Minibinder edits against a class E sortase

The target was a class E sortase from an Actinomycetota bacterium.

Target sequence: MDRQPTHELSRRAVLAALGVGGIATVGSVYSKVALSNRTSTRARALLTTEVRDEWAQGVETVAHSGAPVSTPRGSTIGFLYIPRLRNQVWGFPIVEGTNPRQLNVGIGHLTQTALPGEVGNVALFGHRTTYGKPFDKFDEIVAGDVAILETKDSWFVYTLIANATVAPDAMWVAKPNPFRNGVLKEALPDWKSMPNKVLSLITCTPKFSTKYRWVWWGTQTAQTSHDNPPSALTST

Starting binder: GSSDERRAALEELLKKLSDQFGMSIERTDSAYVLAVTRNPDVDMLELLELADSYKLRAVAVNLADGRRVLVIPADGDIQ

Computed backbone of the complex, before any changes:
Amino acid sequence: MDRQPTHELSRRAVLAALGVGGIATVGSVYSKVALSNRTSTRARALLTTEVRDEWAQGVETVAHSGAPVSTPRGSTIGFLYIPRLRNQVWGFPIVEGTNPRQLNVGIGHLTQTALPGEVGNVALFGHRTTYGKPFDKFDEIVAGDVAILETKDSWFVYTLIANATVAPDAMWVAKPNPFRNGVLKEALPDWKSMPNKVLSLITCTPKFSTKYRWVWWGTQTAQTSHDNPPSALTST
Amino acid sequence: GSSDERRAALEELLKKLSDQFGMSIERTDSAYVLAVTRNPDVDMLELLELADSYKLRAVAVNLADGRRVLVIPADGDIQ
């Protein structure tokens, strides 16, 4: 599956941006990709300011049940930090939902999956090449790297341990414990001892294609109160 | 039975792939695990695309210890 959520619209938009079959030039394709990234950056900055202001006023933004969410502005989970990807993913907002509207602004939390700190699998989807391209440098992540999720009250640190490339319809990647019930148990020597607080970071691959999903999995290795940021945020 | 013939054909295909890419094959209870052993420059995405061309429901996995494996469910039952 190499398409965005709405098959015909998403394919047409991508093909037009890449200049295939039309009047678009290489310069035109570059301009459209650059515009999508610029527009997303502005929208994300506004959302970030709004969420930070709400947190300063004591407003809770983390959903407890994973209930359906209608807009990114009404259900921001928190922020994502990946030290390896500091120039790409440093305080990147995490929004509830993975429709184009949400993904245009932030990293999308798959509805009905775990929230940070919960038992289960926090599944996060991010663009590879457009709309801020948070996962542009996904290929630079290595095992042992951390991903840090900031919520209003807490920081959650997940250590990344494995990655896979899968078909777009491989829903098992986001199931609560993919290490025990998915194909990963066949590849992982210690799958039975894996912790049950899991994170999935999901993007498209190869670049400029939706043919596959690239997934990094991690397990929670630390949690601190919001007043005590983890040392990984301050390490060089 | 006829399931034995399908299994033998699958195993022959997997042997060809493993020879082409310098991999070893292990059968587990539910899957074939093809581990890259000889060629560190194998492009796992290219390998996955080739498996797709044979209609195999494969997953390309990179592990923390540096192993890179292609996992192919024996019955295609990945939930």
């Amino acid at each position: 599956m190499d398409r965005q959520p709405t098959h015909e619209l998403s394919r047409r938009a991508v093909l037009a941006a890449l200049g295939v079959g039309g009047i678009a030039t290489v310069g035109s394709v570059y301009s459209k990709v650059a515009l999508s990234n610029r527009t997303s950056t502005r929208a994300r900055a506004l959302l970030t300011t709004e969420v930070r202001d709400e947190w300063a006023q004591g407003v809770e933004t983390v959903a407890h049940s994973g209930a359906p969410v209608s807009t990114p502005r009404g259900s921001t989970i928190g922020f994502l930090y990946i030290p390896r990807l500091r120039n790409q993913v440093w305080g990147f907002p995490i929004v509830e939902g993975t429709n184009p509207r949400q993904l245009n602004v932030g990293i999308g939390h798959l509805t009905q999956t775990a929230l940070p700190g919960e038992v289960g699998n926090v599944a996060l989807f991010g663009h590879r090449t457009t709309y801020g391209k948070p996962f542009d440098k996904f290929d630079e992540i290595v095992a042992g790297d951390v991903a840090i999720l900031e919520t209003k009250d807490s920081w959650f640190v997940y250590t990344l341990i494995a990655n896979a490339t899968v078909a777009p319809d491989a829903m098992w990647v986001a199931k609560p414990n993919p290490f025990r019930n998915g194909v990963l148990k066949e590849a992982l020597p210690d799958w039975k001892s894996m912790p049950n607080k899991v994170l999935s970071l999901i993007t498209c691959t190869p670049k400029f294609s939706t043919k596959y999903r690239w997934v990094w999995w991690g397990t929670q290795t630390a949690q601190t109160s919001h007043d005590n940021p983890p040392s990984a945020l301050t390490s060089t | 039975g006829s399931s034995d013939e399908r299994r033998a054909a699958l195993e022959e295909l997997l042997k060809k792939l493993s020879d082409q890419f310098g991999m070893s094959i292990e059968r587990t209870d539910s899957a074939y695990v093809l581990a890259v052993t000889r060629n560190p420059d194998v492009d796992m995405l290219e390998l996955l695309e080739l498996a797709d061309s044979y209609k195999l429901r494969a997953v390309a996995v990179n592990l923390a210890d540096g192993r890179r494996v292609l996992v192919i469910p024996a019955d295609g039952d990945i939930q």

All structures and binding outcomes here were computed predictions, not measurements.

Mutant 1. The binder edits were R to Y at position 38, D to S at 41 and D to S at 75, all in loops without stable target contact. They were expected to leave affinity intact, and the starting design remained the baseline. The new residues also stayed clear of the target, which probably explains the tolerance.

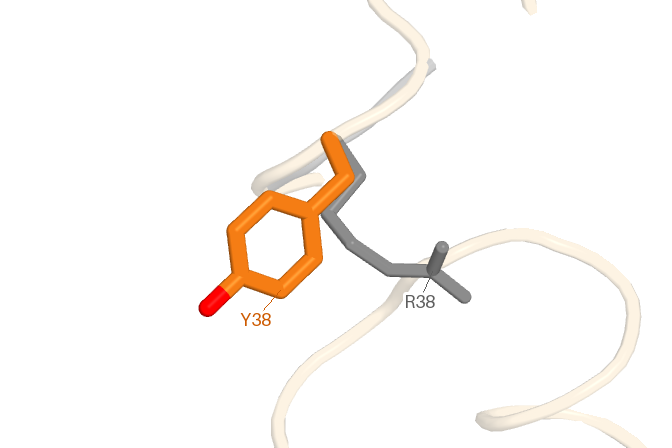
Binder edit R38Y, with no target residue close enough to draw; close-ups show old side chains in gray, new ones in orange and target residues in blue. Only one of the repeated predictions is pictured each time, with dashes for its possible hydrogen bonds; the description keeps to bonds found in a majority of the models.

Mutant 2. The edits were V to R at position 33, L to F at 45 and V to I at 59. V33 had grazed target E186, helical L45 lay against target P206 and Y212, and strand residue V59 against target V166, W172 and V183. Predicted binding was weaker than the baseline's. F45 and I59 kept those partners and R33 hydrogen-bonded to the E186 backbone, but binder D52 lost its hydrogen bond to Y212. The larger side chains may have shifted the fit.

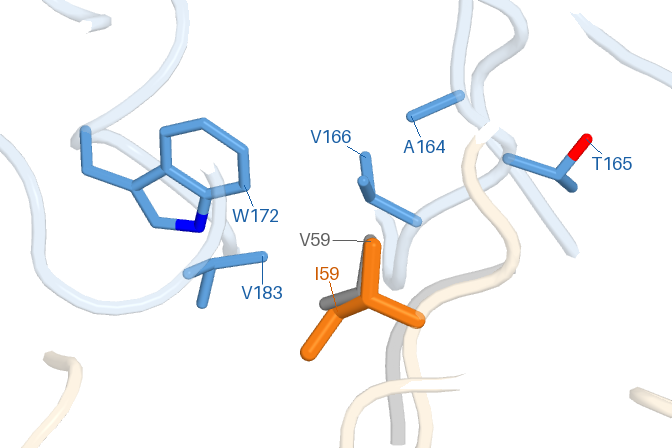
V59I beside target V166, W172 and V183.

Mutant 3. L to K at position 45, the helix residue against target P206 and Y212, came with A to P at 64, a loop residue backbone-bonded to target I161. The pair was predicted to leave binding unchanged and was not kept. K45 moved to target T205 and W214. Proline, lacking an amide hydrogen, lost the bond but rested against target I161, A162 and L188. New packing may have offset both losses.

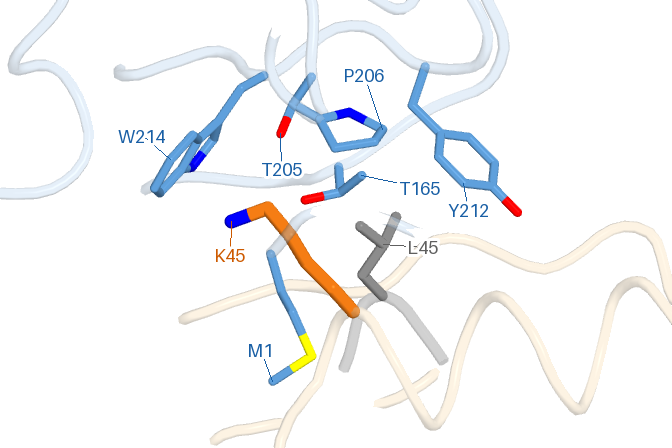
L45K among target T205, P206, Y212 and W214.

Mutant 4. The edits were D to E at position 52, V to F at 61 and V to T at 71. Helical D52 had hydrogen-bonded to target Y212; on the strands, V61 touched target L184 and A187, and V71 touched target V183. Compared with the baseline, the mutant was predicted to reduce affinity sharply. E52 and T71 kept their partners, while F61 added target A164, V183 and W217. The ring may have crowded this nonpolar patch, or T71 may have been too polar.

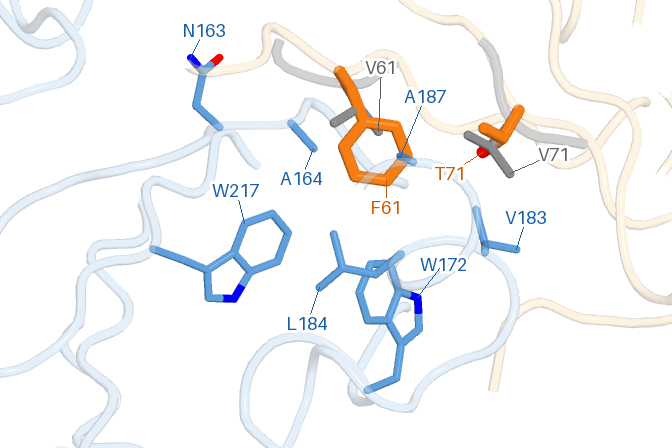
V61F and V71T near target A164, V183, L184, A187 and W217.

Mutant 5. The edits were L to D at position 45, L to D at 63 and Q to E at 79. L45 had covered target P206 and Y212, strand residue L63 met target A187 and L188, and terminal Q79 brushed target W172. Predicted binding went down. D45 lost both partners, D63 kept only L188, and E79 made only glancing contacts. Short, charged aspartates were probably poor covers for these nonpolar surfaces.

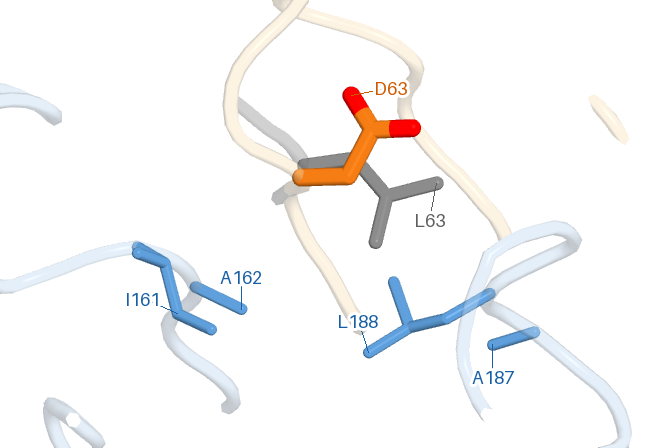
L63D near target A187 and L188.

Mutant 6. L to Y at position 48 was paired with V to E at 61. Helical L48 had sat against target T165 and Y212, and V61 against target L184 and A187. The edits were expected to lower affinity greatly. No reliable binding pose emerged, so new contacts could not be assigned. A buried charge at 61 or excess bulk at 48 could have been responsible.

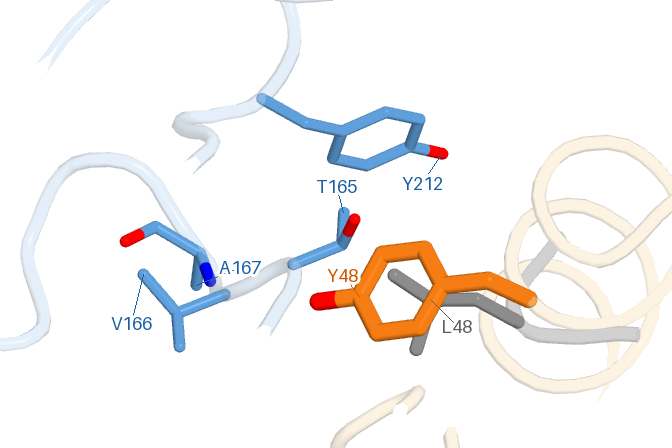
L48Y near target T165, V166, A167 and Y212.

Mutant 7. The edits were A to M at position 31, a strand residue just reaching target E186, and L to M at 63, beside target A187 and L188. Modelled binding seemed weaker than the baseline's. M31 lay against target G182 and E186 and M63 added target A162, but binder S30 lost its hydrogen bond to E186. Bulk at 31 may have disturbed the neighboring loop.

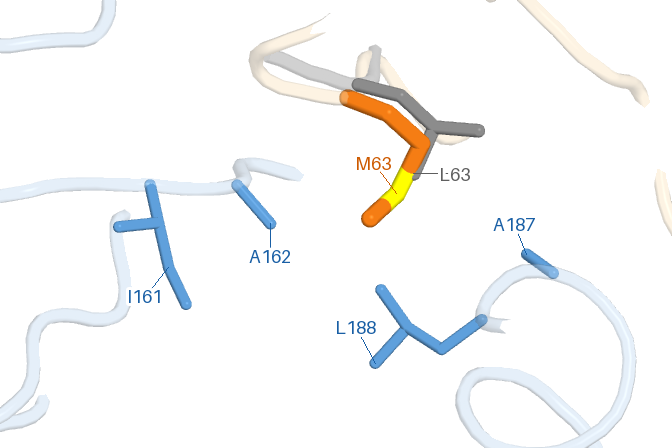
L63M beside target A162, A187 and L188.

Mutant 8. E to Y at position 49 came with A to L at 60. Helical E49 had leaned on target Y212, and the A60 backbone paired with target T165. The edits were predicted to weaken binding. Y49 added target K211 and L60 kept the pairing, but binder L45 left target P206 and binder A64 lost its bond to target I161. The added bulk may have nudged the binder out of position.

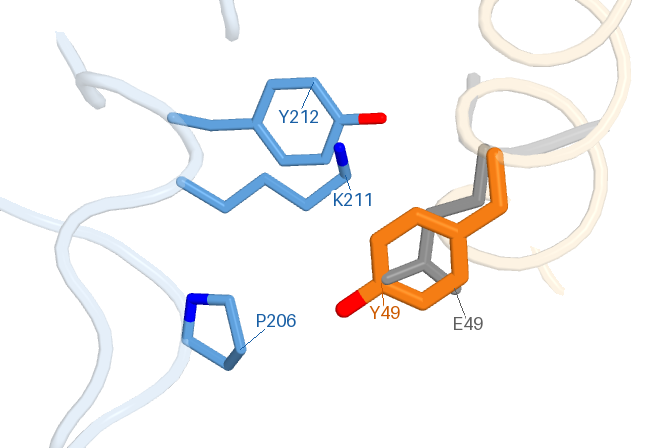
E49Y near target P206, K211 and Y212.

Mutant 9. The edits were L to A at position 48, against target T165 and Y212, and A to M at 64, backbone-bonded to target I161. Relative to the baseline, a large drop in affinity was predicted. A48 hardly reached its former partners, and binder V59 lost target V166. M64 kept the bond and gained packing with target A143 and I161, so a gap left by L48 was the likelier cause.

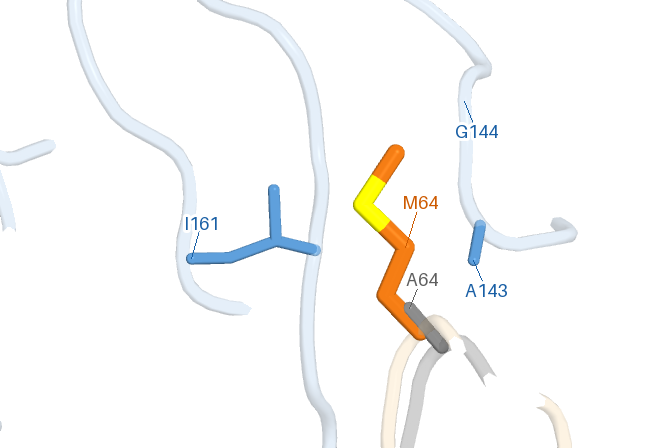
A64M near target A143, G144 and I161.

Mutant 10. In the tail, the edits were I to D at position 78 and Q to D at 79. I78 had touched target W172 and V183, while Q79 only skimmed W172. Predicted binding stayed put, as did the baseline. Neither aspartate held on to the target, suggesting that the tail's contacts contributed little.

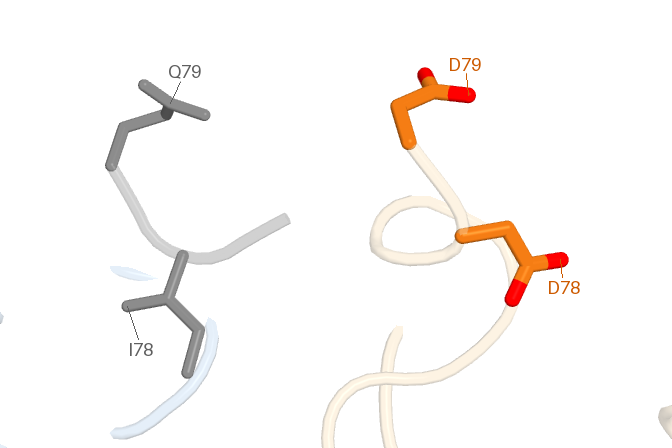
I78D and Q79D, with the old binder overlaid on the new pose and no target residue close enough to draw.

Mutant 11. The edits were V to R at position 33, E to I at 49 and L to Y at 63. V33 had grazed target E186, E49 met target Y212, and L63 met target A187 and L188. They were expected to lower affinity steeply. R33 formed a salt bridge with E186, R33 and Y63 both hydrogen-bonded to the target V183 backbone, and I49 stayed on Y212. Y63 lost L188, and the new polar bonds perhaps could not replace leucine's fit.

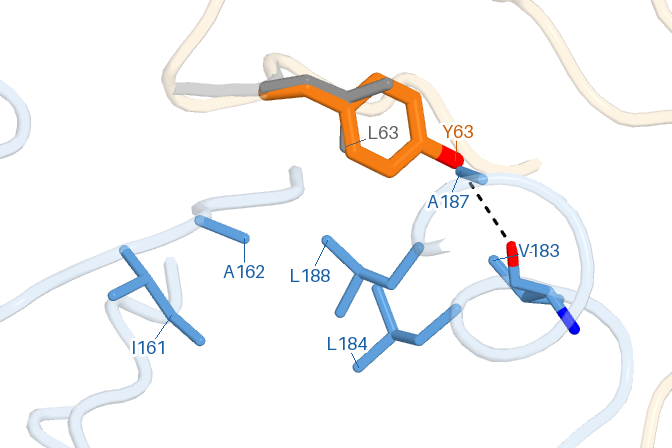
L63Y near target V183, A187 and L188.

Mutant 12. L to I at position 45, against target P206 and Y212, accompanied V to E at 61, against target L184 and A187. Predicted binding was far weaker than the baseline's. As in mutant 6, which shared E61, the model found no dependable pose. This pointed to the cost of burying a carboxylate among nonpolar residues, although that edit was never tested alone.

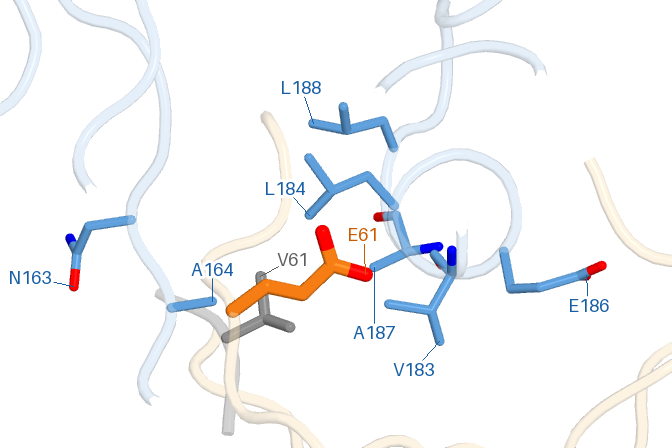
V61E overlaid on the earlier design's pose, near target V183, L184, A187 and L188.

Mutant 13. The edits were T to K at position 28 and I to A at 78. Strand residue T28 had touched and hydrogen-bonded to target E186, and I78 rested on target W172 and V183. The pair was predicted to strengthen binding and became the baseline. K28 lay along E186 and bonded to its backbone, binder S30 gained a backbone hydrogen bond to E186, and A78 let go of the target. Since losing the tail contacts had been neutral in mutant 10, K28 was the likelier contributor.

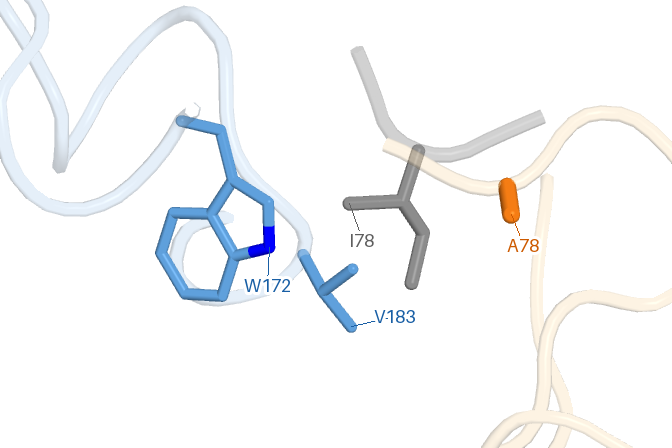
I78A near target W172 and V183.

Mutant 14. The edits were L to G at position 45, E to I at 49 and R to K at 57. In the new baseline, L45 covered target P206 and Y212, E49 contacted Y212 and formed a salt bridge with target K211, and loop residue R57 formed one with target D169. Compared with that baseline, the mutant was predicted to reduce affinity greatly. Both bridges disappeared, G45 lost contact and I49 scarcely reached Y212. Losing packing and charge pairing together probably loosened this side of the interface.

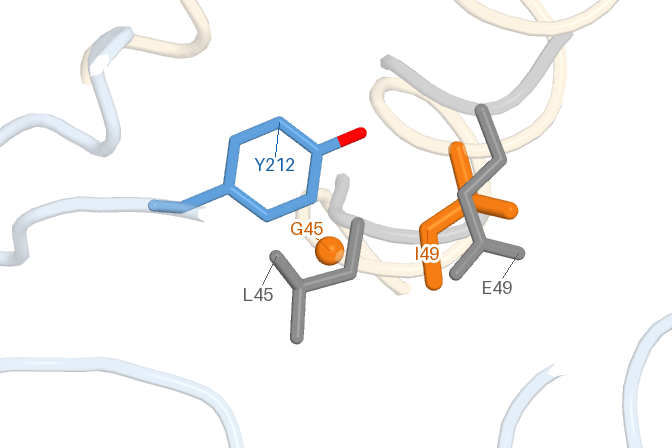
E49I and L45G near target Y212, with the old binder overlaid on the new pose.

Mutant 15. The edits were S to T at position 24, A to G at 31 and D to N at 41. Only A31 had lasting target contact, at E186. Predicted binding went up, and all three edits joined the baseline. None of the new residues touched the target, but binder Y32 settled against target G182, V183 and E186, while binder K28, S30 and V33 each gave up an interaction with E186. Flexible glycine may have let Y32 move in, though its effect was not isolated.

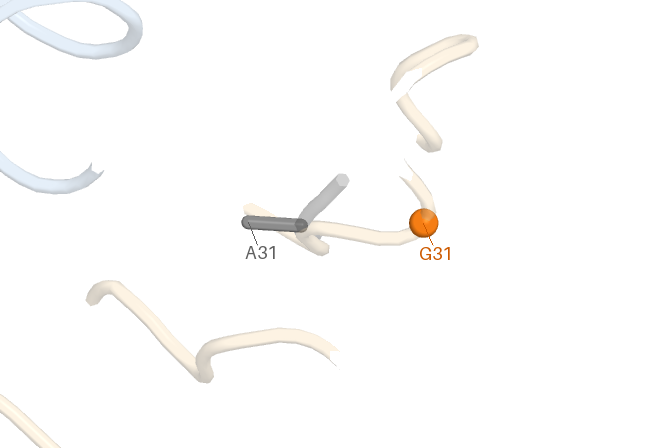
A31G, with the old binder overlaid on the new pose and no target residue close enough to draw.

Mutant 16. L to V at position 45, against target P206 and Y212, came with V to A at 59, against target V166 and V183. The edits were expected to leave affinity intact and were not kept. V45 retained only Y212 and A59 only V183, while binder V61 gained target A164, perhaps compensating.

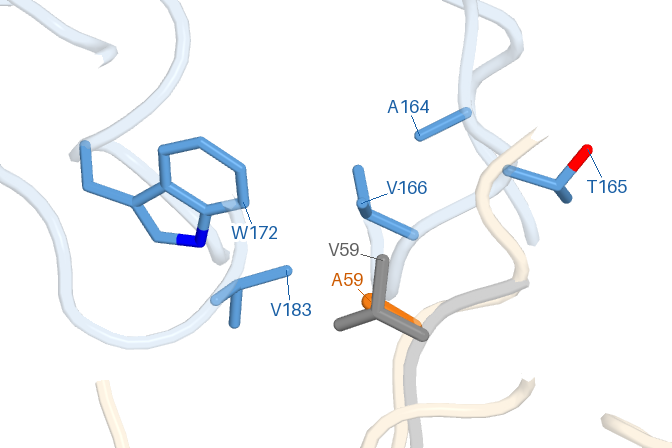
V59A near target A164, V166 and V183.

The best design was mutant 15, carrying S24T, T28K, A31G, D41N and I78A. Its modelled interface was confident, and it was predicted to bind far better than the starting design.

Final binder: GSSDERRAALEELLKKLSDQFGMTIERKDSGYVLAVTRNPNVDMLELLELADSYKLRAVAVNLADGRRVLVIPADGDAQ

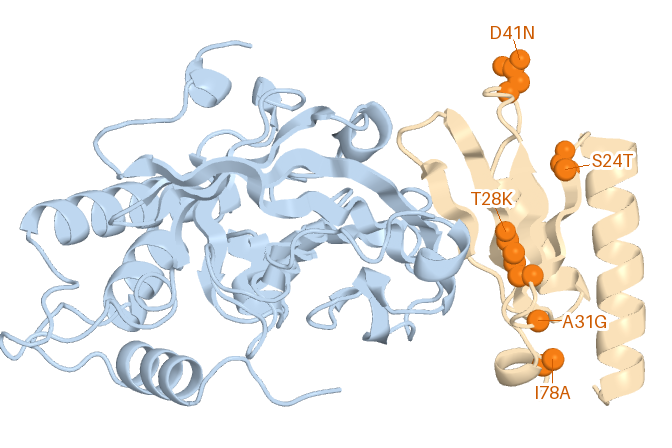
The final complex, with the target pale blue, the binder pale orange and side chains differing from the start as orange spheres.

Overall, the predictions favored a binder strand pairing through A60 and N62 with target T165 and N163, flanked by moderately sized nonpolar side chains: L48 against target T165 and Y212, L63 against target A187 and L188, and V71 against target V183. They also favored keeping V61 small and nonpolar, acidic E49 and D52 beside target Y212, and R57 opposite target D169. Around target E186, the preferred arrangement combined K28, a hydrogen bond from S30, a small residue at 31 and aromatic Y32.

Binder position 45 tolerated lysine or valine, position 59 tolerated alanine, and the tail contacts appeared dispensable. Because edits always came in groups, individual blame remained uncertain, but the predictions argued against charge or bulk at 61, replacing L48, L63 or E49, and adding contacts at the expense of the existing fit.